# Design review: an antibody Fv against an archaeal zinc-binding protein

The binder covers a largely helical, highly charged surface on a zinc-binding protein from a Candidatus Bathyarchaeota archaeon, centered on two helices and the loop between them. Every structure and outcome here is computed, with no experimental measurement behind it.

Target: MNNAMSKDGKLFVIPCSGIGKALGTVGRTAMYEVVEKLRPNETTTVCLPLLTIGDETVLKLVRNNPCISIDGCPFQCANKNIEASKGRLAASFMVTDVLRENRDLKPEGVAELGPKGLKLSSILAQKITEKVDEINSR

Starting Fv: VH: EVQLQQSGPELVKPGASVKMSCKASGYSSNYYQIHWNKQSHGKSLEWIGYINFLTDSKGYNHKFKGKATLTVDKSSSTAYMDVRTLTSEDSAVYYCGRFATSEKSYWGQGTTLTVSS VL: DVLMTQTPLSLPVSLGDQASISCRSSQTLLDDFGVYYLEWYLQKPGQSPKLLIYKSKFKDSGVPDRFSGSGSGTDFTLKISRVEAEDLGVYYCFQSSLDPFTFGGGTKLEIK

A model of the two together, with the target as the first chain:
Amino acid sequence: MNNAMSKDGKLFVIPCSGIGKALGTVGRTAMYEVVEKLRPNETTTVCLPLLTIGDETVLKLVRNNPCISIDGCPFQCANKNIEASKGRLAASFMVTDVLRENRDLKPEGVAELGPKGLKLSSILAQKITEKVDEINSR
Amino acid sequence: EVQLQQSGPELVKPGASVKMSCKASGYSSNYYQIHWNKQSHGKSLEWIGYINFLTDSKGYNHKFKGKATLTVDKSSSTAYMDVRTLTSEDSAVYYCGRFATSEKSYWGQGTTLTVSS
Amino acid sequence: DVLMTQTPLSLPVSLGDQASISCRSSQTLLDDFGVYYLEWYLQKPGQSPKLLIYKSKFKDSGVPDRFSGSGSGTDFTLKISRVEAEDLGVYYCFQSSLDPFTFGGGTKLEIK
């Protein structure tokens, strides 16, 4: 019942997996807030490893629709995978940039971010939402 | 674009206080922070502290605790630094700036403070 | 406090030369998230510092491709592949990984 092509025509918000990293959890949490709460009708996401292994449906989706990457570390895995796949990268976010602007909001745990990490994730989600609106205002 | 405009030069007497300003202009959100730096004549810079426009949180270099006080006025997008109990060692150029990120980073033009009897 | 040591203090060059400026910190600048908050600035006489490089290796917007930053741990380098007259001035490194944030002492890039 999961039809991947039903995502065509939406903006793809694609986080790095970031497992075991607090800022990875911040990025994924922000993506879910955008996709499920703030802009559920305009945004979606995709499994980044499917892009990495070259899944034909995912490749078509990221090439035909604007993508926003979210990366929790300087390796920028989400950004680089979208670019290597010749995807339509419309914007990139690094969680470390948001943390630098909000250094008092350092996450208090990895899987459970605590109040400071959740606030950081909320700020990131709002920044992404503003970018979504900018891209879609055409 | 965001620009940082600092208040003009100050000539003050020892023992006094001075309050200098750093006004941000532009249409960006207030999800950023301002840091302040001191540069004595012919010397490198010293970081004083930062203040976050959104949260009002601030952090100080321990060398400037009790000496400098950072505040913001969100409605005017202006950051302030109050420097108290001035001595000749406080004579310097003071800069405000935004921390560097993927967004364009700017420093103000500097405020020259001269403490002279 | 983290001591940031820049070398050389003065770097005389001819236009077109490659220049290399070193910044060494007294402690590792690697934070818990794998980031080096290490910046490079150029200050010309009578001007505010201008950002060139942030997070050790990313160029600020509008910075020419001849500038590059590298390094890890405690050792960081700014390179200019071909020095132009507009590159002359004093270069500072700045770390904001560890409180208090600290600047290097500066490197003056000047004509031989």
């Amino acid at each position: 019942m999961n039809n991947a092509m039903s995502k065509d025509g939406k903006l793809f918000v694609i986080p790095c997996s970031g497992i075991g990293k607090a800022l990875g959890t911040v990025g994924r949490t922000a993506m879910y807030e955008v996709v499920e709460k703030l802009r559920p009708n305009e945004t979606t996401t995709v499994c980044l490893p499917l892009l990495t292994i070259g899944d034909e449906t995912v490749l078509k989706l990221v090439r035909n629709n604007p993508c926003i990457s979210i990366d929790g570390c300087p390796f920028q895995c989400a950004n680089k995978n979208i670019e290597a796949s010749k995807g339509r990268l419309a914007a990139s976010f690094m969680v470390t940039d948001v943390l630098r602007e909000n250094r008092d909001l350092k996450p208090e745990g990895v899987a459970e971010l605590g109040p400071k990490g959740l606030k950081l994730s909320s700020i990131l989600a709002q920044k992404i939402t503003e970018k979504v609106d900018e891209i879609n205002s055409r | 674009e965001v620009q940082l405009q600092q208040s003009g030069p100050e000539l003050v007497k020892p023992g006094a206080s001075v309050k200098m300003s750093c006004k941000a202009s532009g249409y960006s959100s207030n999800y950023y922070q301002i840091h302040w730096n001191k540069q004595s004549h012919g010397k490198s810079l010293e970081w004083i502290g930062y203040i976050n426009f959104l949260t009002d949180s601030k952090g100080y270099n321990h060398k400037f605790k009790g000496k400098a006080t950072l505040t913001v006025d969100k409605s005017s997008s202006t950051a302030y630094m109050d420097v108290r109990t001035l001595t000749s060692e406080d004579s310097a150029v003071y800069y405000c700036g935004r921390f560097a990120t993927s967004e364009k980073s700017y420093w103000g033009q500097g405020t020259t403070l001269t403490v002279s009897s | 406090d983290v001591l940031m040591t820049q070398t050389p203090l003065s770097l005389p060059v001819s236009l077109g030369d490659q220049a290399s400026i070193s910044c060494r910190s007294s402690q590792t600048l690697l934070d818990d998230f794998g980031v080096y908050y290490l910046e490079w600035y150029l200050q010309k006489p009578g001007q505010s510092p201008k950002l060139l490089i942030y997070k050790s290796k990313f160029k600020d917007s509008g910075v020419p491709d001849r500038f590059s930053g590298s390094g890890s741990g405690t050792d960081f380098t700014l390179k200019i592949s071909r020095v132009e007259a507009e590159d002359l001035g004093v270069y500072y490194c700045f770390q904001s990984s560890l409180d208090p944030f600290t600047f290097g002492g500066g490197t003056k890039l000047e004509i031989k």

Numbering runs sequentially along each chain, without an antibody numbering scheme. Each step mutates the template, meaning the best design so far, and is compared with it.

## 1. Heavy-chain S57A/T101L

Heavy-chain S57 rests against target D104, and T101 against target D97 and E101. S57A/T101L likely leaves complex formation unaffected, and the template stays. The alanine only grazes D104, while the leucine trades E101 for target R100. Neither original contact appears essential.

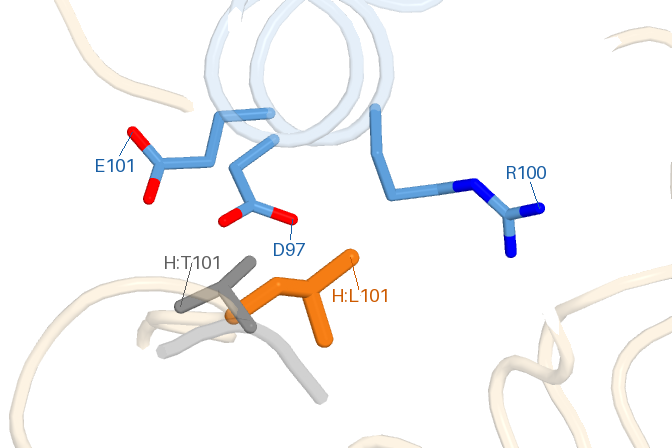
Heavy-chain T101L with target D97, R100 and E101; in the close-ups, old side chains are gray, new ones orange and target residues blue. These views use one predicted model apiece and draw its polar contacts as dashes; the text goes by what most predictions agree on, which may be fewer bonds.

## 2. Heavy-chain S102A, light-chain G34E

Heavy-chain S102 grazes target D97, and light-chain G34 grazes target P74. Probably, the pair leaves the binder holding the target just as tightly, so neither is kept. The alanine makes no steady contact, and the glutamate lies against P74. Both positions seem peripheral.

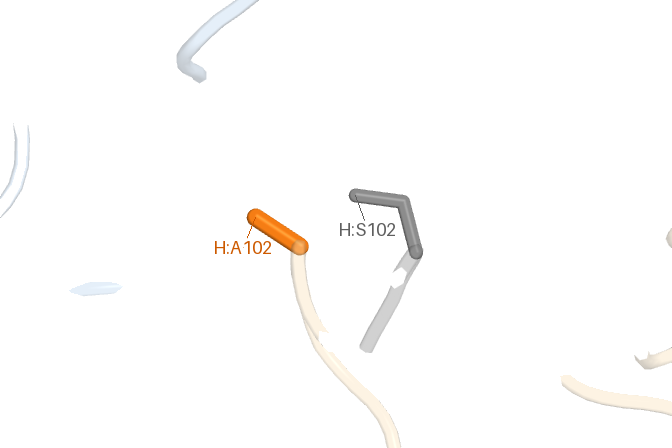
Heavy-chain S102A, with the old binder overlaid on the new pose and no target residue near enough to draw.

## 3. Heavy-chain T101S

Heavy-chain T101 sits against target D97 and E101. Under T101S, predicted affinity holds steady, and the template is unchanged. Serine keeps the D97 contact and hydrogen-bonds to E101. Together with step 1, this suggests a tolerant position.

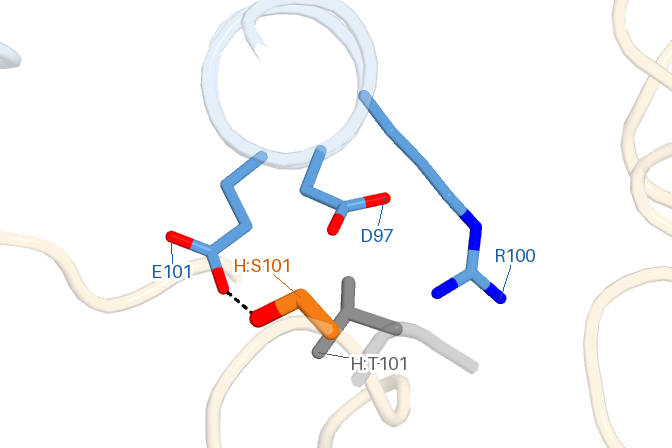
Heavy-chain T101S with target D97, R100 and E101.

## 4. Heavy-chain F99E, light-chain D32F/F94Y

Heavy-chain F99 packs against target R100. Light-chain D32 forms a salt bridge with target K106, while F94 has no steady contact. The combination is predicted to be affinity-reducing and is dropped.

The glutamate pairs with target R100 and R103, but neither new aromatic engages the target. The K106 bridge disappears, as does the hydrogen bond from light-chain Y37 to the target T96 backbone. These losses may outweigh the new bridges, though no single mutation can be blamed.

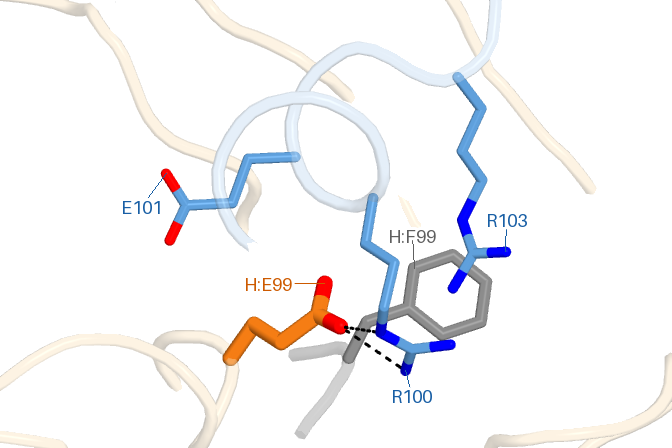
Heavy-chain F99E with target R100, E101 and R103.

## 5. Heavy-chain Y31W, light-chain Y37K/S97T

Heavy-chain Y31 lies on target I123 and Q126. Light-chain Y37 bonds to the target T96 backbone and packs against R100, while light-chain S97 grazes target R103. Against the target, these mutations make for a far worse predicted binder and are discarded. The complex cannot be placed with confidence, so contacts offer no explanation. Repulsion between the lysine and R100 is one possibility.

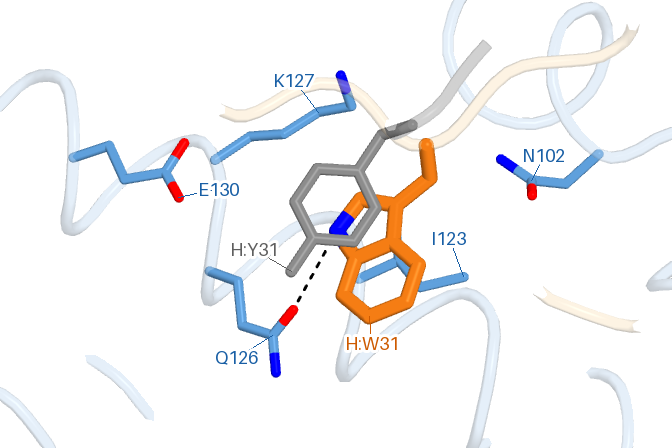
Heavy-chain Y31W with target N102, I123, Q126, K127 and E130.

## 6. Light-chain S96D

Light-chain S96 hydrogen-bonds to target R100 and, through its backbone, to R103. S96D likely favors complex formation and enters the template. Aspartate keeps the backbone bond and forms salt bridges with both arginines. As the only mutation, it earns the credit, presumably because a carboxylate complements this positive patch better than a neutral hydroxyl.

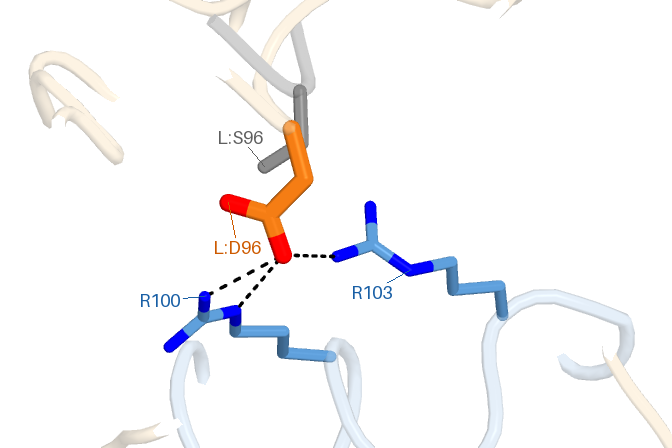
Light-chain S96D with target R100 and R103.

## 7. Heavy-chain S102T, light-chain Y37R

In this template, heavy-chain S102 hydrogen-bonds to target D97, and light-chain Y37 still contacts target T96 and R100. Probably, the pair leaves the binder holding the target less tightly, and it is set aside.

The threonine gives up D97 for target F93. The arginine bonds to T96 and pairs with D97, but also brings positive charge close to R100. Either that repulsion or the lost serine bond could be responsible.

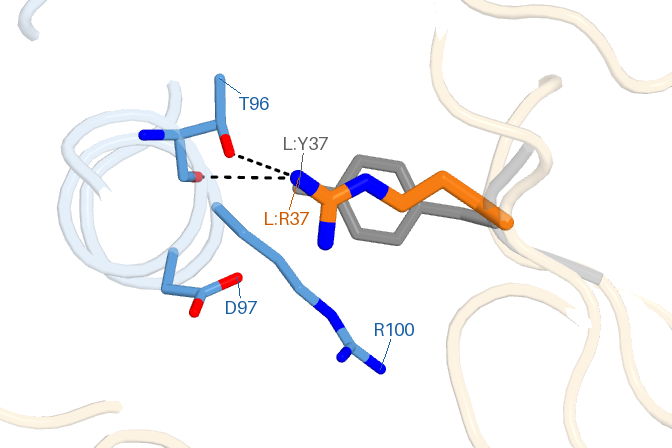
Light-chain Y37R with target T96, D97 and R100.

## 8. Light-chain Y37E

Light-chain Y37 bonds to the target T96 backbone and leans on R100. Under Y37E, predicted affinity is about level, so tyrosine stays. Glutamate loses the backbone bond but still packs against R100 and adds a salt bridge to it. One polar interaction plausibly compensates for the other.

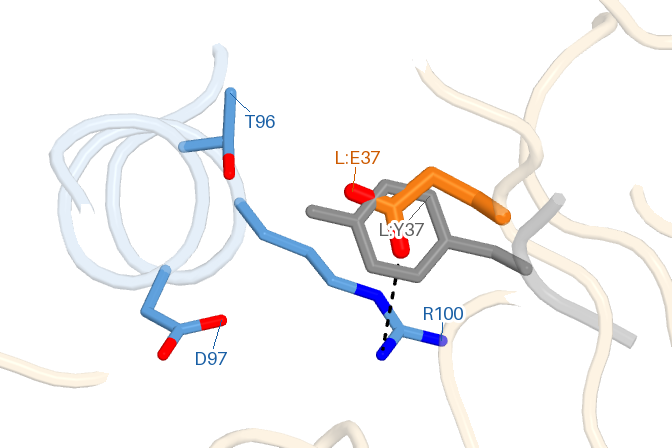
Light-chain Y37E with target T96, D97 and R100.

## 9. Heavy-chain Q33S/T55F, light-chain F33Y

Heavy-chain Q33 rests on target E101, and T55 hydrogen-bonds to target D104. Light-chain F33 covers target L23, T96 and L99. The computed verdict is affinity-enhancing, and all three are carried forward.

The serine bonds to target N102 and the E101 backbone. The phenylalanine lies across target K119, S122 and I123, while the tyrosine keeps its predecessor's partners. Heavy-chain Y50 also gains contacts with target E101, N102 and R103. Added helix coverage and a closer fit to the loop could both contribute, but their shares are unresolved.

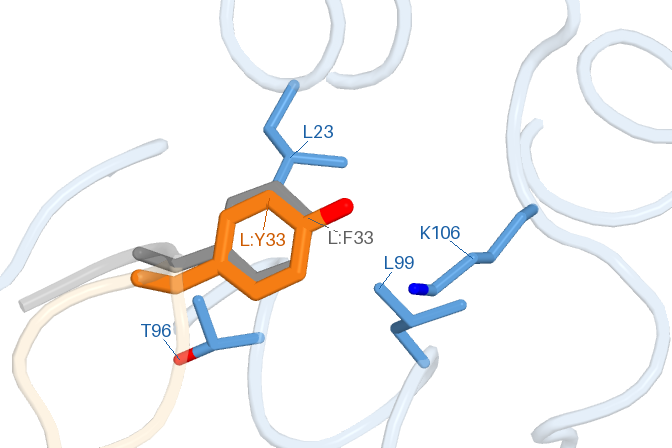
Light-chain F33Y with target L23, T96, L99 and K106.

## 10. Heavy-chain S57D/E103S

Heavy-chain S57 now bonds to target N102 and D104 and touches L105, while heavy-chain E103 pairs with target K131. S57D/E103S makes for a much worse predicted binder and is not kept.

The aspartate turns to target K119, and the new serine has no steady contact. Heavy-chain S33 and Y50 both lose target E101. An acid near D104 may push the loop out of register, though the lost K131 bridge could also matter.

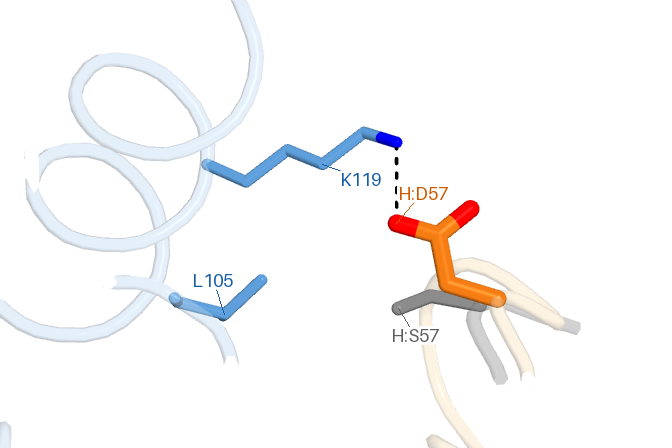
Heavy-chain S57D with target L105 and K119, the old binder overlaid on the new pose.

## 11. Heavy-chain F99Y, light-chain Y37F

Heavy-chain F99 contacts target E101. Light-chain Y37 now hydrogen-bonds to the backbones and side chains of target T96 and D97, besides packing against R100. The pair likely disfavors complex formation strongly, and the template stands.

The new tyrosine moves to target R100, and the phenylalanine contacts only R100 and R103. Losing the light-chain hydroxyl is a plausible cause, but this step does not isolate it.

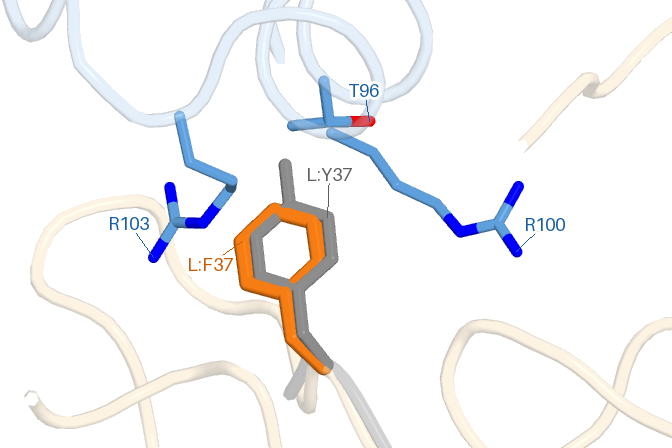
Light-chain Y37F with target T96, R100 and R103, the old binder overlaid on the new pose.

## 12. Heavy-chain Y31L/E103G

Heavy-chain Y31 packs against target Q126 and E130, with a backbone bond to K127. Heavy-chain E103 pairs with target K131. Probably, Y31L/E103G leaves the binder holding the target more tightly, and both join the template.

Leucine packs along Q126, K127 and E130, while glycine makes no steady contact. Leucine may fit the helix better, or glycine may relax CDR-H3. The K131 bridge appears dispensable, which shifts suspicion in step 10 toward S57D.

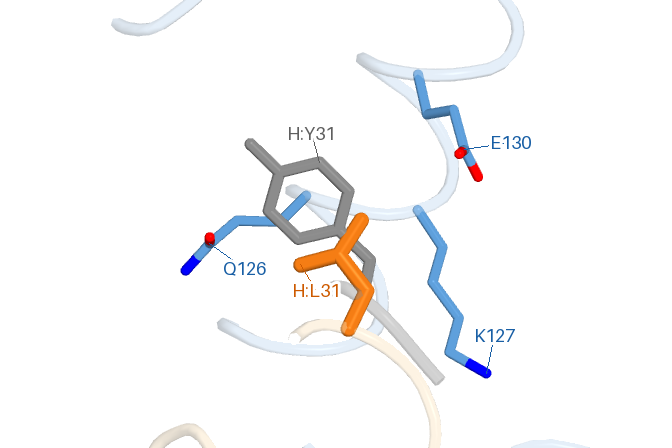
Heavy-chain Y31L with target Q126, K127 and E130.

## 13. Light-chain Y37F

Light-chain Y37 retains its bonds to target T96 and D97 and its packing against R100. Under Y37F alone, predicted affinity falls sharply, so tyrosine remains.

Only the R100 contact survives, and heavy-chain Y50 loses its packing on target E101 and N102. The hydroxyl apparently anchors the wider interface. Unlike glutamate in the earlier template of step 8, phenylalanine offers no polar interaction in exchange.

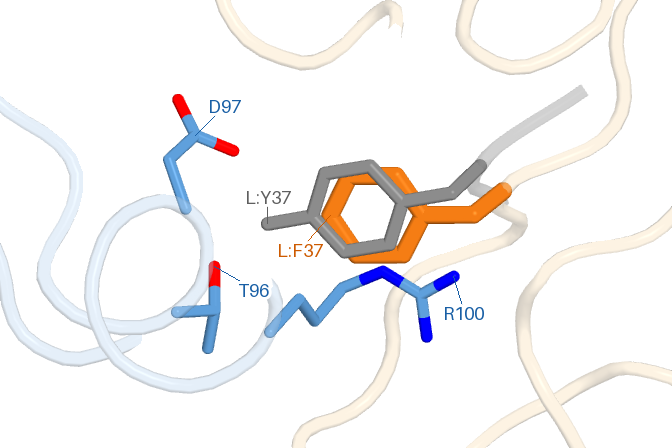
Light-chain Y37F with target T96, D97 and R100.

## 14. Light-chain S97T

Light-chain S97 bonds to target R103 through its backbone. S97T is modelled as affinity-reducing and is left out. That bond persists, although heavy-chain Y50 loses its packing on target E101. The branched side chain may nudge CDR-L3, but the local contacts do not explain the decline.

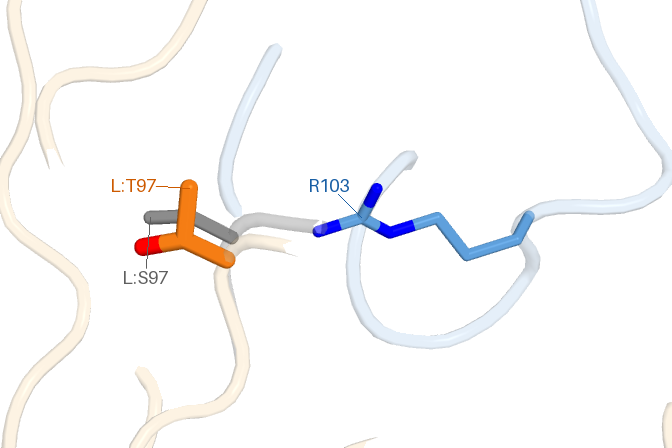
Light-chain S97T with target R103.

## 15. Heavy-chain Y50K/L54V, light-chain D96N

Heavy-chain Y50 engages target E101 through D104, while L54 grazes target I123 and Q126. Light-chain D96 pairs with target R100. These mutations make for a worse predicted binder, and none is retained.

Lysine holds only the E101 backbone, and valine skims Q126. Asparagine replaces the salt bridge with a neutral hydrogen bond. Losing that charge fits step 6, but reduced loop coverage could matter as much.

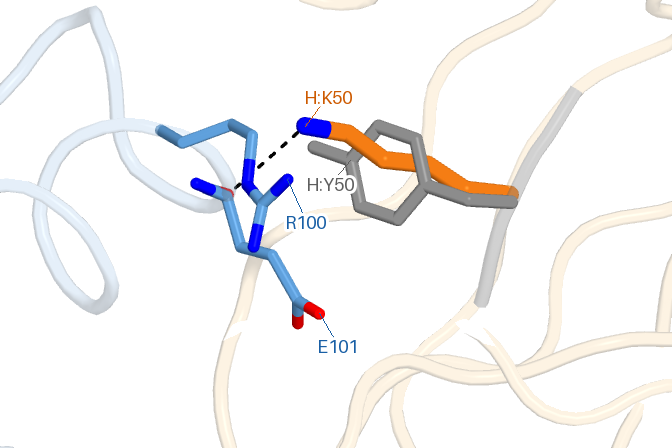
Heavy-chain Y50K with target R100 and E101, the old binder overlaid on the new pose.

## 16. Heavy-chain F55N, light-chain D99A

Heavy-chain F55 covers target K119, S122 and I123, while light-chain D99 grazes target R103. The pair likely disfavors complex formation and is dropped. Asparagine leaves the helix to bond with target N102, and alanine has no steady contact. Lost aromatic packing is the likelier cause, although removing an acid near R103 may contribute.

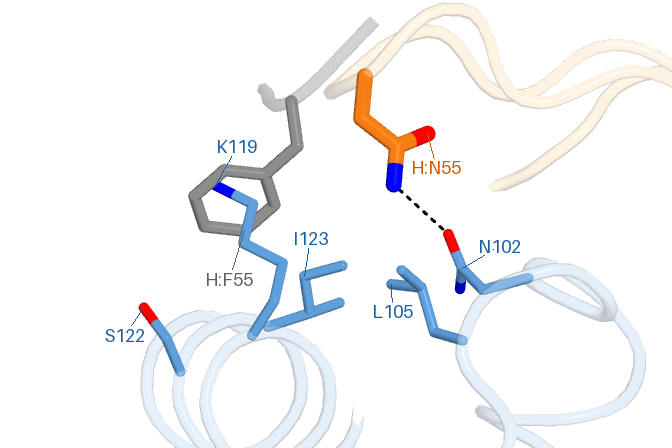
Heavy-chain F55N with target N102, L105, K119, S122 and I123.

## The final design

The best design comes from step 12 and carries heavy-chain Y31L/Q33S/T55F/E103G and light-chain F33Y/S96D. Its modelled interface is confident, and it is predicted to bind far better than the starting Fv.

Final Fv: VH: EVQLQQSGPELVKPGASVKMSCKASGYSSNLYSIHWNKQSHGKSLEWIGYINFLFDSKGYNHKFKGKATLTVDKSSSTAYMDVRTLTSEDSAVYYCGRFATSGKSYWGQGTTLTVSS VL: DVLMTQTPLSLPVSLGDQASISCRSSQTLLDDYGVYYLEWYLQKPGQSPKLLIYKSKFKDSGVPDRFSGSGSGTDFTLKISRVEAEDLGVYYCFQDSLDPFTFGGGTKLEIK

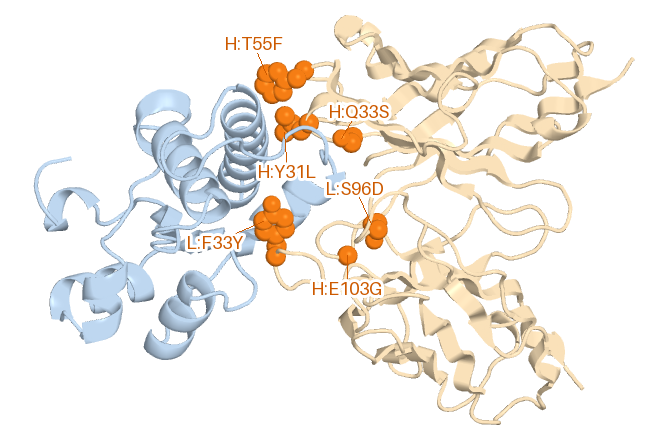
The final complex, with the target pale blue, the binder pale orange and side chains that differ from the start as orange spheres.

## What this target wants

The predictions most clearly favor an acid at light-chain 96, facing target R100 and R103, and tyrosine at light-chain 37, bonding to target T96 and D97. Glutamate at 37 is tolerated in an earlier template.

Grouped mutations and modelled contacts give less direct support elsewhere. They favor a small hydroxyl at heavy-chain 33 and tyrosine at heavy-chain 50 around target E101 and N102. The neighboring target helix suits an aromatic at heavy-chain 55, over K119 to I123, and leucine at heavy-chain 31, along Q126 to E130. An aromatic at light-chain 33 covers target L23, T96 and L99.

The predictions argue against light-chain Y37F and S97T and, less certainly, against positive charge at light-chain 37 or an acid at heavy-chain 57. New salt bridges do not guarantee a predicted gain when existing packing or hydrogen bonds are lost along the way.